Interviewer: The target is a rubrerythrin diiron-binding domain-containing protein from a Chloroflexota bacterium. The site is a mostly helical surface, with a hydrophobic patch bordered by polar and charged residues.

The target sequence: MSGGKHTLEDFNDEMNDLEMGIEKEQECREFYLQSAEQVGDARVKALYGWFANAATARIAALEGLRVSTADTQTWVVGMDDQVKAADATVGPAPAFEPVAGGKPGRAEITTLRQAIELEKEVASIYFTAAQRSREANIRAFYRYLGPAEEAHKNLLETYFDGLMKLAVKK

The starting design, a 66-residue minibinder: MDKDYILRQLKIFVKYMGRFESIVSEQIKEIENGEATDEEIRDFFSQVKIMLARFDKMLKKIEAHV

Predicted complex (target, then binder):
């Protein structure tokens, strides 16, 4: 008899992964809203606004997954399609424009370093959830989110690297 | 007080309790049938305690909006 142990443990893990994802995305949204007020560089301010909107869309998608998983009788297939649709409402991320602005200030550098670490944490949560989810629709949901959060980290690194190159130019 | 939010969260809470009851009932039947090892019974209590703490946390979060 192994199904009973795994079933309850799987349910506990499912609820934990949802809670961690929602709480971390809320933390991200708050960080980006506050950081947008701290920075003077228009490019970084716009990026942080975009990330706050992205976090809002992700919180709504995670709440939708929570609703769907609370009652197995109302199980909704295609949850990965639903989170992709939610992301699409946010629009494309602003590309780094090196000729559009000047040298970075301390606030830009500090908050970009913090943002990169935060996005690593979020990505790790989603990769872990995808790896251990036994239900295919839940697994597909998280398998979309992990790489998507890693793309957020990569964009932040692009901004950081681009701004650091401007800081050393004359 | 956002009553619509509170009601939505309470409905989700009740649905999770229903899932929990269904899973626990199945595991109790396995114990009844002599199909559970001592380790599996020990793990059952550990997992039930974790879930009860999670329900308490959920209820407290909902109550905070009252």
């Amino acid at each position: 008899m192994s199904g009973g142990k795994h079933t309850l443990e799987d349910f506990n893990d499912e609820m934990n992964d949802l809670e961690m994802g929602i709480e971390k995305e809320q933390e991200c949204r708050e960080f980006y809203l506050q950081s947008a007020e701290q920075v003077g560089d228009a490019r970084v301010k716009a990026l942080y606004g975009w990330f706050a909107n992205a976090a809002t869309a992700r919180i709504a998608a995670l709440e939708g997954l929570r609703v769907s998983t609370a009652d197995t009788q109302t199980w909704v297939v295609g949850m990965d399609d639903q989170v992709k649709a939610a992301d699409a409402t946010v629009g494309p991320a602003p590309a780094f424009e090196p000729v559009a602005g000047g040298k970075p200030g301390r606030a830009e550098i500090t908050t970009l370093r913090q943002a990169i670490e935060l996005e690593k944490e979020v990505a790790s949560i989603y990769f872990t959830a995808a790896q251990r989810s036994r239900e295919a629709n839940i697994r597909a949901f998280y398998r979309y989110l992990g790489p998507a959060e890693e793309a957020h980290k990569n964009l932040l690194e692009t901004y950081f690297d681009g701004l650091m190159k401007l800081a050393v130019k004359k | 007080m956002d009553k619509d939010y509170i009601l939505r969260q309470l409905k989700i809470f009740v649905k999770y309790m229903g899932r929990f009851e269904s899973i626990v009932s199945e595991q109790i039947k396995e114990i009844e049938n002599g199909e559970a090892t001592d380790e599996e019974i020990r793990d059952f209590f550990s997992q039930v305690k974790i879930m009860l703490a999670r329900f308490d946390k959920m209820l407290k979060k909902i109550e905070a909006h009252v």

How do they meet?

Designer: The binder's first helix lies against the target's L8, F11 and the region from R66 to T72, while its second runs past N12, M15 and E19. All structures and binding effects here are computed predictions, not measurements.

Interviewer: The start is our working design. What does Q9M + I23M + V48K + R54M do in the first round?

Designer: Predicted affinity decreases sharply. Originally, the binder's Q9 hydrogen-bonds to target R66, I23 rests on T7, L8 and F11, and R54 forms a salt bridge with E19. The variant cannot be placed reliably, and no single change can be blamed.

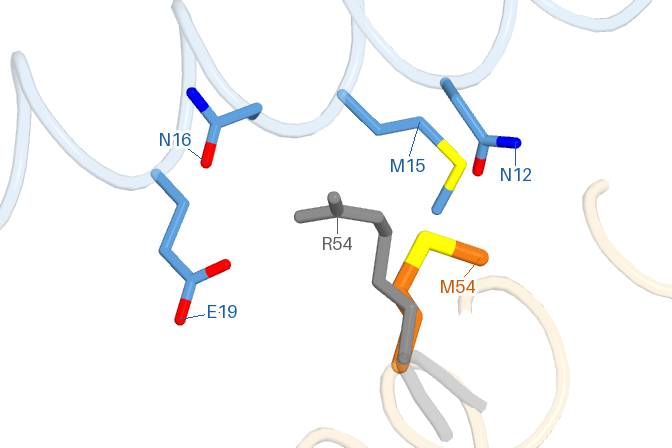
R54M overlaid on the earlier pose, with the old side chain gray, the new one orange, and target N12, M15, N16 and E19 blue. Here and below, any dashes link polar atoms that lie close in one sampled model; some don't hold up in repeat predictions, and the text doesn't count them.

Interviewer: What about R19H + F20Y + I23V + K61R?

Designer: Predicted affinity decreases greatly, and the binding arrangement becomes uncertain. The binder's R19, F20 and I23 together cover target L8 and F11, so altering all three may spoil that fit.

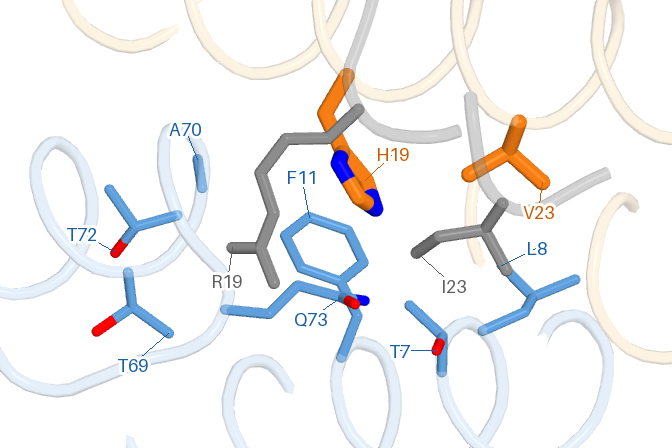
R19H and I23V near target L8, F11, T69 and T72.

Interviewer: And Q9D + Y16S + I23Y + E30V?

Designer: There is a large decrease in predicted affinity, with no dependable model of the complex. The binder's Y16 ordinarily nestles among target F11, M15, R66 and A70. Serine cannot fill that space, though the other changes may also matter.

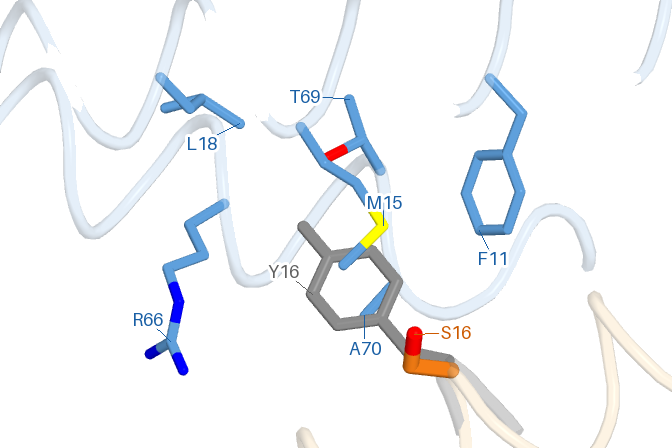
Y16S overlaid on the earlier pose, among target F11, M15, R66 and A70.

Interviewer: How does I12V + D43E + I50L + K61A fare?

Designer: Predicted affinity decreases. The binder's V12 still touches target R66 and V67, but position 43 trades a salt bridge with K5 for a like charge near E9. L50 only grazes target N12, and A61 loses the bridges to E19 and E23. Poorer charge pairing plausibly contributes.

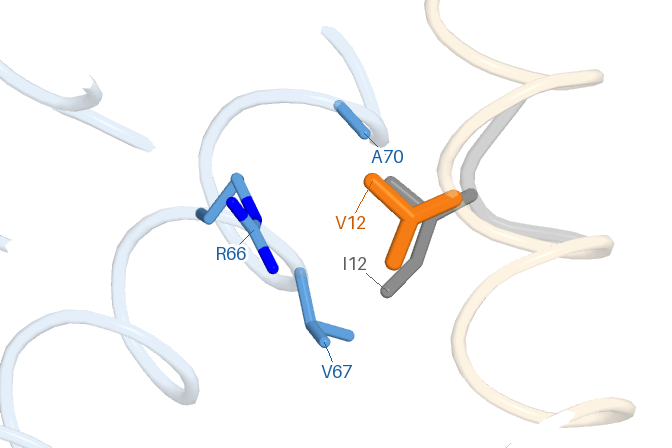
I12V beside target R66, V67 and A70.

Interviewer: What happens with M51S?

Designer: Predicted affinity increases, and this becomes the working design. Methionine in the second helix lies against target F11, N12 and M15, whereas serine hydrogen-bonds to N12. The binder's F20 also gains contact with F11, V48 reaches L8, and R54 hydrogen-bonds to N16. The smaller side chain may let its neighbours settle closer.

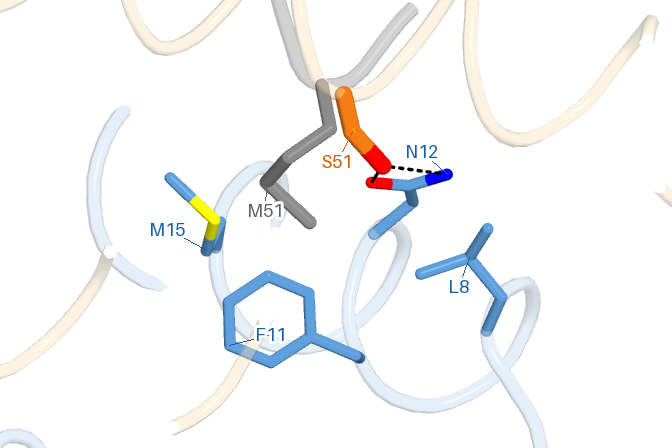
M51S with target L8, F11, N12 and M15.

Interviewer: With S51 in place, what does R19A do?

Designer: It brings a steep decrease in predicted affinity. Alanine still touches target F11, but loses arginine's salt bridge to E14, its hydrogen bond to the T69 backbone, and its contacts with A70 and T72. Both reach and charge appear useful here.

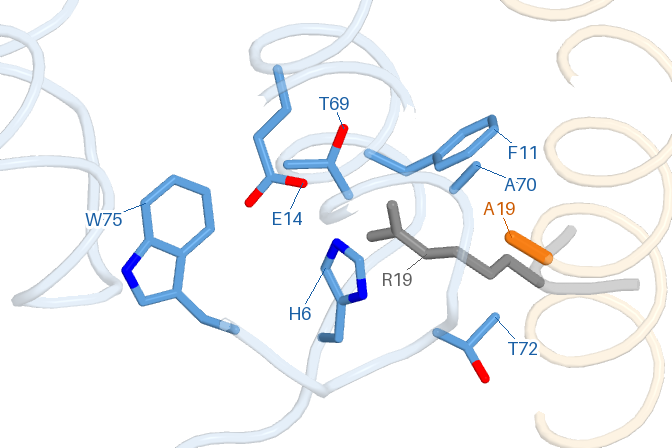
R19A near target F11, E14, T69 and T72.

Interviewer: And I23M on its own?

Designer: Predicted affinity decreases markedly, leaving no trustworthy placement. Isoleucine sits against target L8 and F11. Methionine is hydrophobic too, so isoleucine's compact, branched shape probably matters.

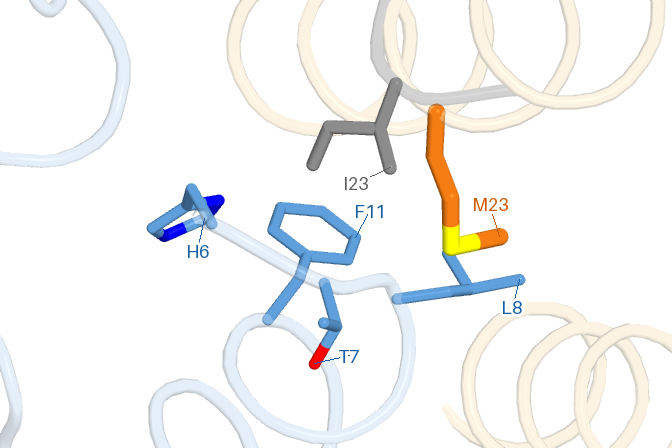
I23M overlaid on the earlier pose, beside target T7, L8 and F11.

Interviewer: What comes of I12W?

Designer: A large decrease in predicted affinity. Tryptophan keeps the contacts with target R66 and V67 and adds A70, but the binder's Y16 loses its hydrogen bond to the R66 backbone and its packing against T69. The bulky ring may disturb that tyrosine, one helical turn away.

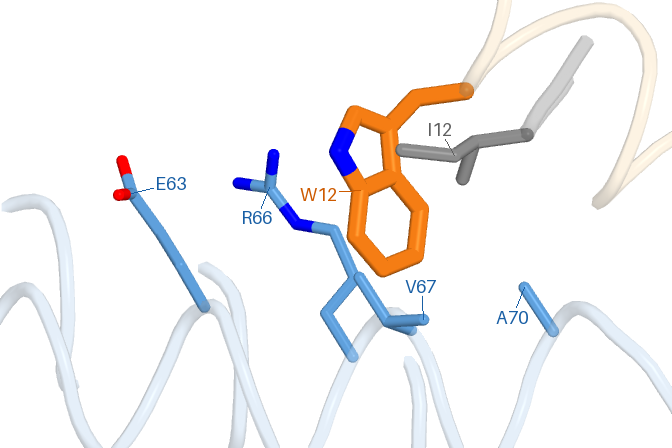
I12W with target E63, R66, V67 and A70.

Interviewer: How about Y16F + E30Q + F44H + M58I?

Designer: Predicted affinity decreases sharply. F16 preserves the ring's packing but lacks the hydroxyl, and the hydrogen bonds to target T69 and the R66 backbone disappear. Q30 gives up a salt bridge to target K5, H44 stays peripheral, and I58 meets E19. The hydroxyl is a reasonable suspect, though this round does not isolate it.

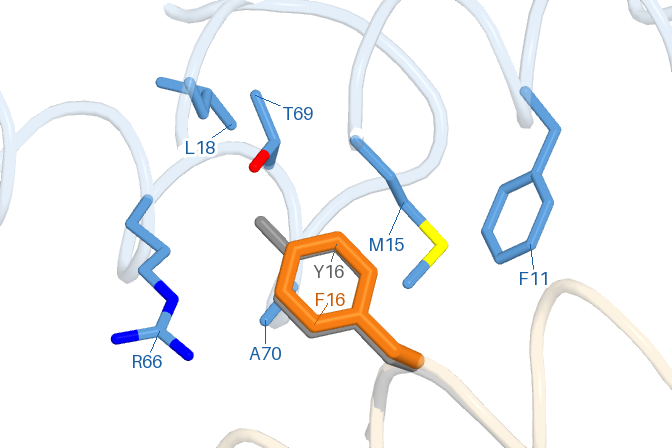
Y16F among target F11, M15, R66 and T69.

Interviewer: What does E30D do?

Designer: Predicted affinity is essentially unchanged, so E30 stays. Both acids form a salt bridge with target K5, suggesting that this contact tolerates a shorter side chain.

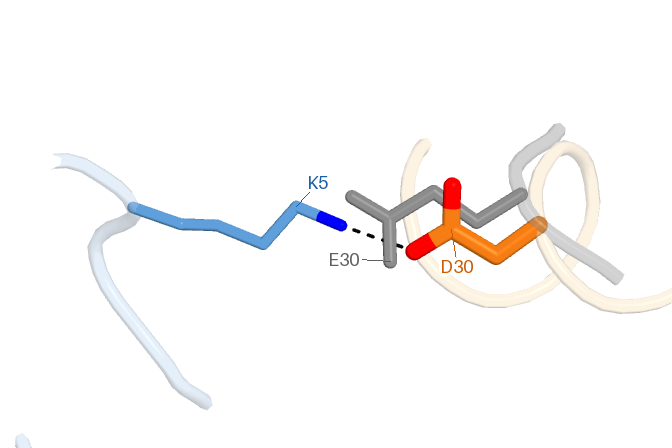
E30D beside target K5.

Interviewer: And F20L + E30K + R54L + K61V?

Designer: Predicted affinity holds about level, and the changes are not kept. L20 retains target F11 but loses L8, and positions 30 and 61 lose their salt bridges. L54 gives up arginine's hydrogen bonds and lies across target N12, M15 and N16. New contacts from the binder's I23 to T7 and F44 to L8 may help offset the losses.

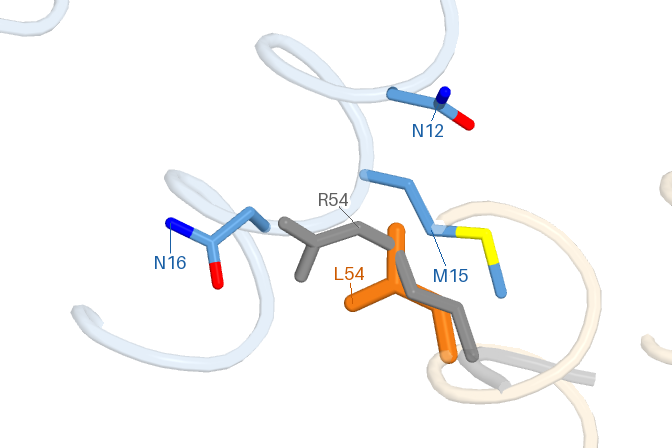
R54L against target N12, M15 and N16.

Interviewer: What follows from Y16R + I23V + E30P + K57P?

Designer: Predicted affinity decreases greatly, and no clear binding mode emerges. The binder gives up its Y16 ring, shortens I23, and loses side chains that pair with target K5 and E23. A proline in each helix may also distort the fold.

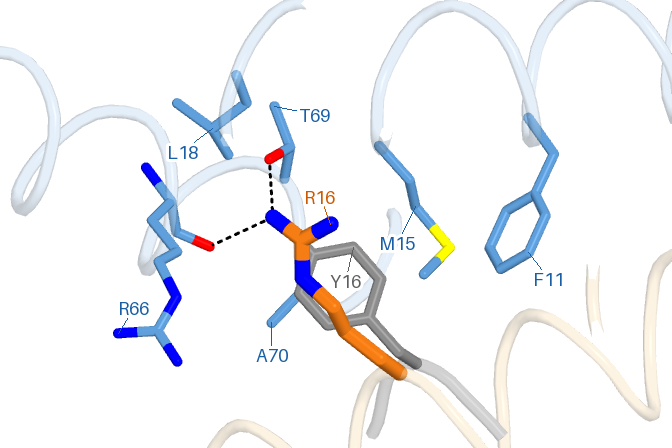
Y16R near target F11, M15, R66 and A70.

Interviewer: How does I23Q compare?

Designer: The decrease in predicted affinity is large, and the binder's position is unresolved. A polar amide probably suits target L8 and F11 poorly. Like methionine, glutamine also lacks isoleucine's branch near the backbone.

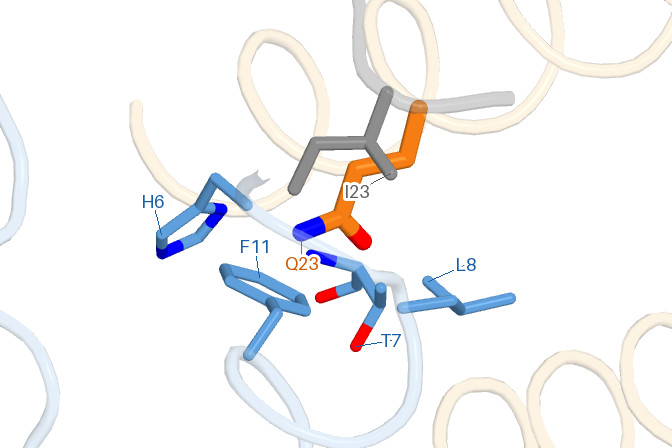
I23Q overlaid on the earlier pose, near target T7, L8 and F11.

Interviewer: What about Q9E + I12L + A36V + R54L?

Designer: Predicted affinity increases, and all four join S51 in the working design. E9 turns a hydrogen bond with target R66 into a salt bridge, despite the like charge of E63 nearby. L12 keeps target V67 but leaves R66, while V36, in the loop, makes no lasting contact. L54 again covers target N12, M15 and N16, and the binder's F44 reaches L8, although E30 loses its bridge to K5. The new charge pair may help, but the credit cannot be divided.

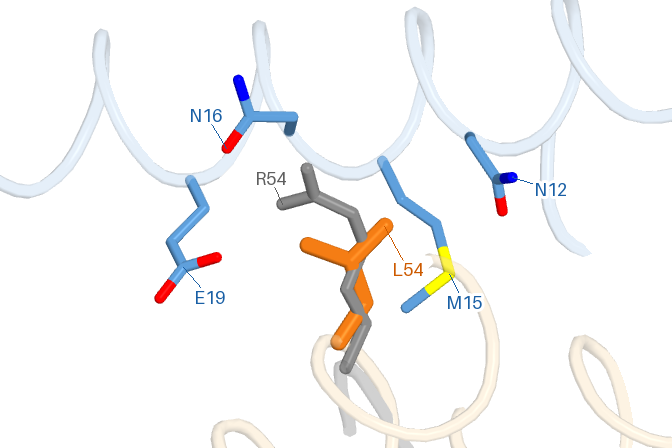
R54L with target N12, M15, N16 and E19.

Interviewer: On that design, what does Y16H do?

Designer: Predicted affinity decreases. Histidine touches only target A70, losing F11, M15 and R66, including the backbone hydrogen bond. Its smaller, more polar ring seems unable to span the site.

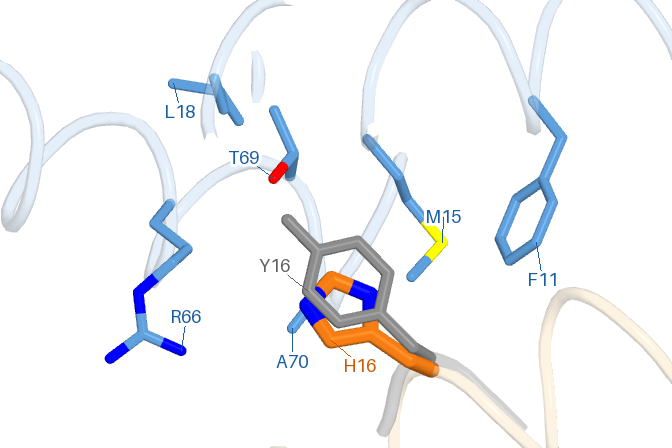
Y16H among target F11, M15, R66 and A70.

Interviewer: And K15R + Y16W + G18D + E40N?

Designer: These decrease predicted affinity steeply, with no convincing placement. Beforehand, the binder's K15 touches target A70, while G18 and E40 make little contact. Tryptophan may fit tyrosine's space poorly, but its effect is not separated from the rest.

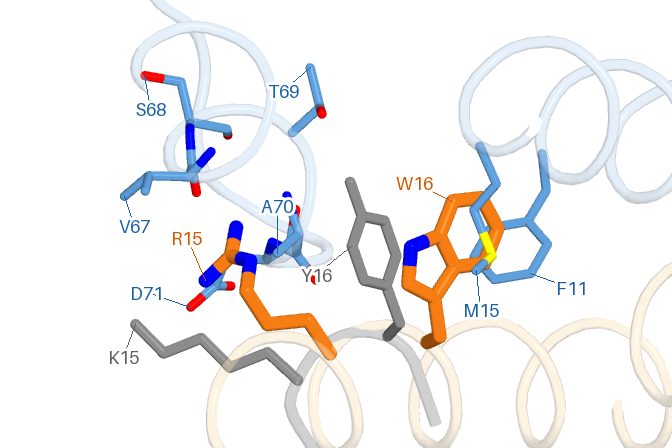
Y16W and K15R overlaid on the earlier pose, near target F11, M15, A70 and D71.

Interviewer: What happens with E9R + L12I + F20H + E35S?

Designer: Predicted affinity decreases sharply, and the modelled complex is unreliable. R9 would put a positive charge beside target R66, and H20 a more polar ring against L8 and F11. Either could contribute.

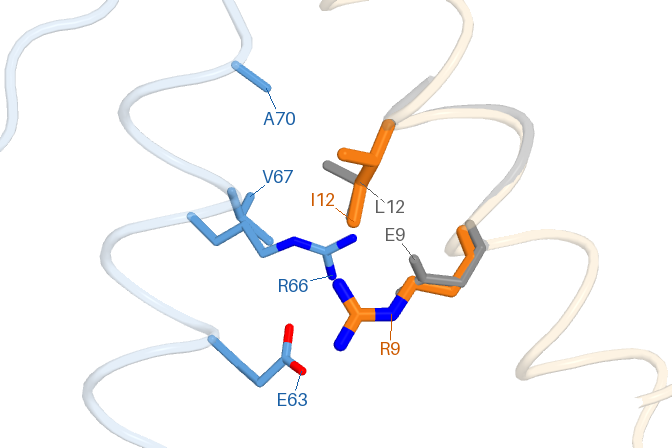
L12I and E9R overlaid on the earlier pose, beside target E63, R66 and V67.

Interviewer: Which design comes out best overall?

Designer: The one carrying Q9E + I12L + A36V + M51S + R54L. Its predicted affinity is far above the start's, and its interface is modelled with confidence.

Its sequence: MDKDYILRELKLFVKYMGRFESIVSEQIKEIENGEVTDEEIRDFFSQVKISLALFDKMLKKIEAHV

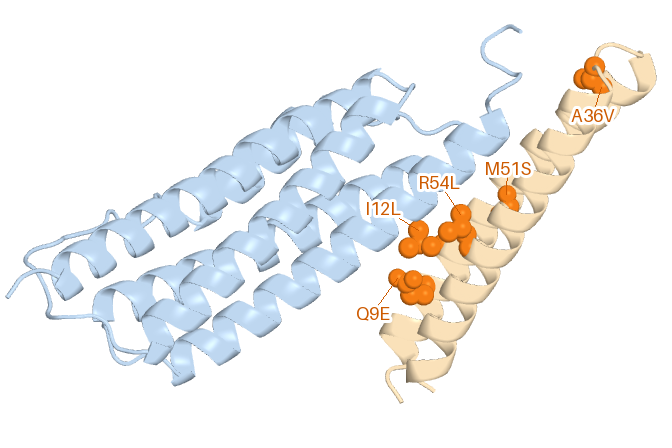
The final complex, with the target pale blue, the binder pale orange, and side chains differing from the start as orange spheres.

Interviewer: So what does this target want from a binder?

Designer: The predictions favor three anchors on the first helix. Tyrosine at 16 spans target F11, M15 and A70 and hydrogen-bonds to the R66 backbone. Arginine at 19 reaches target E14 and the T69 backbone. Isoleucine at 23, alongside F20, covers target L8 and F11.

On the second helix, they favor a small, polar serine at 51 facing target N12. Glutamate at 9 and leucines at 12 and 54 are supported only as part of a group. Lysines at 57 and 61 complement target E19 and E23, though neither is tested alone.

They disfavor tryptophan's bulk at 12, histidine at 16, alanine at 19, and methionine or glutamine at 23. Less directly, they argue against other replacements of Y16, positive charge facing target R66, and prolines within the helices.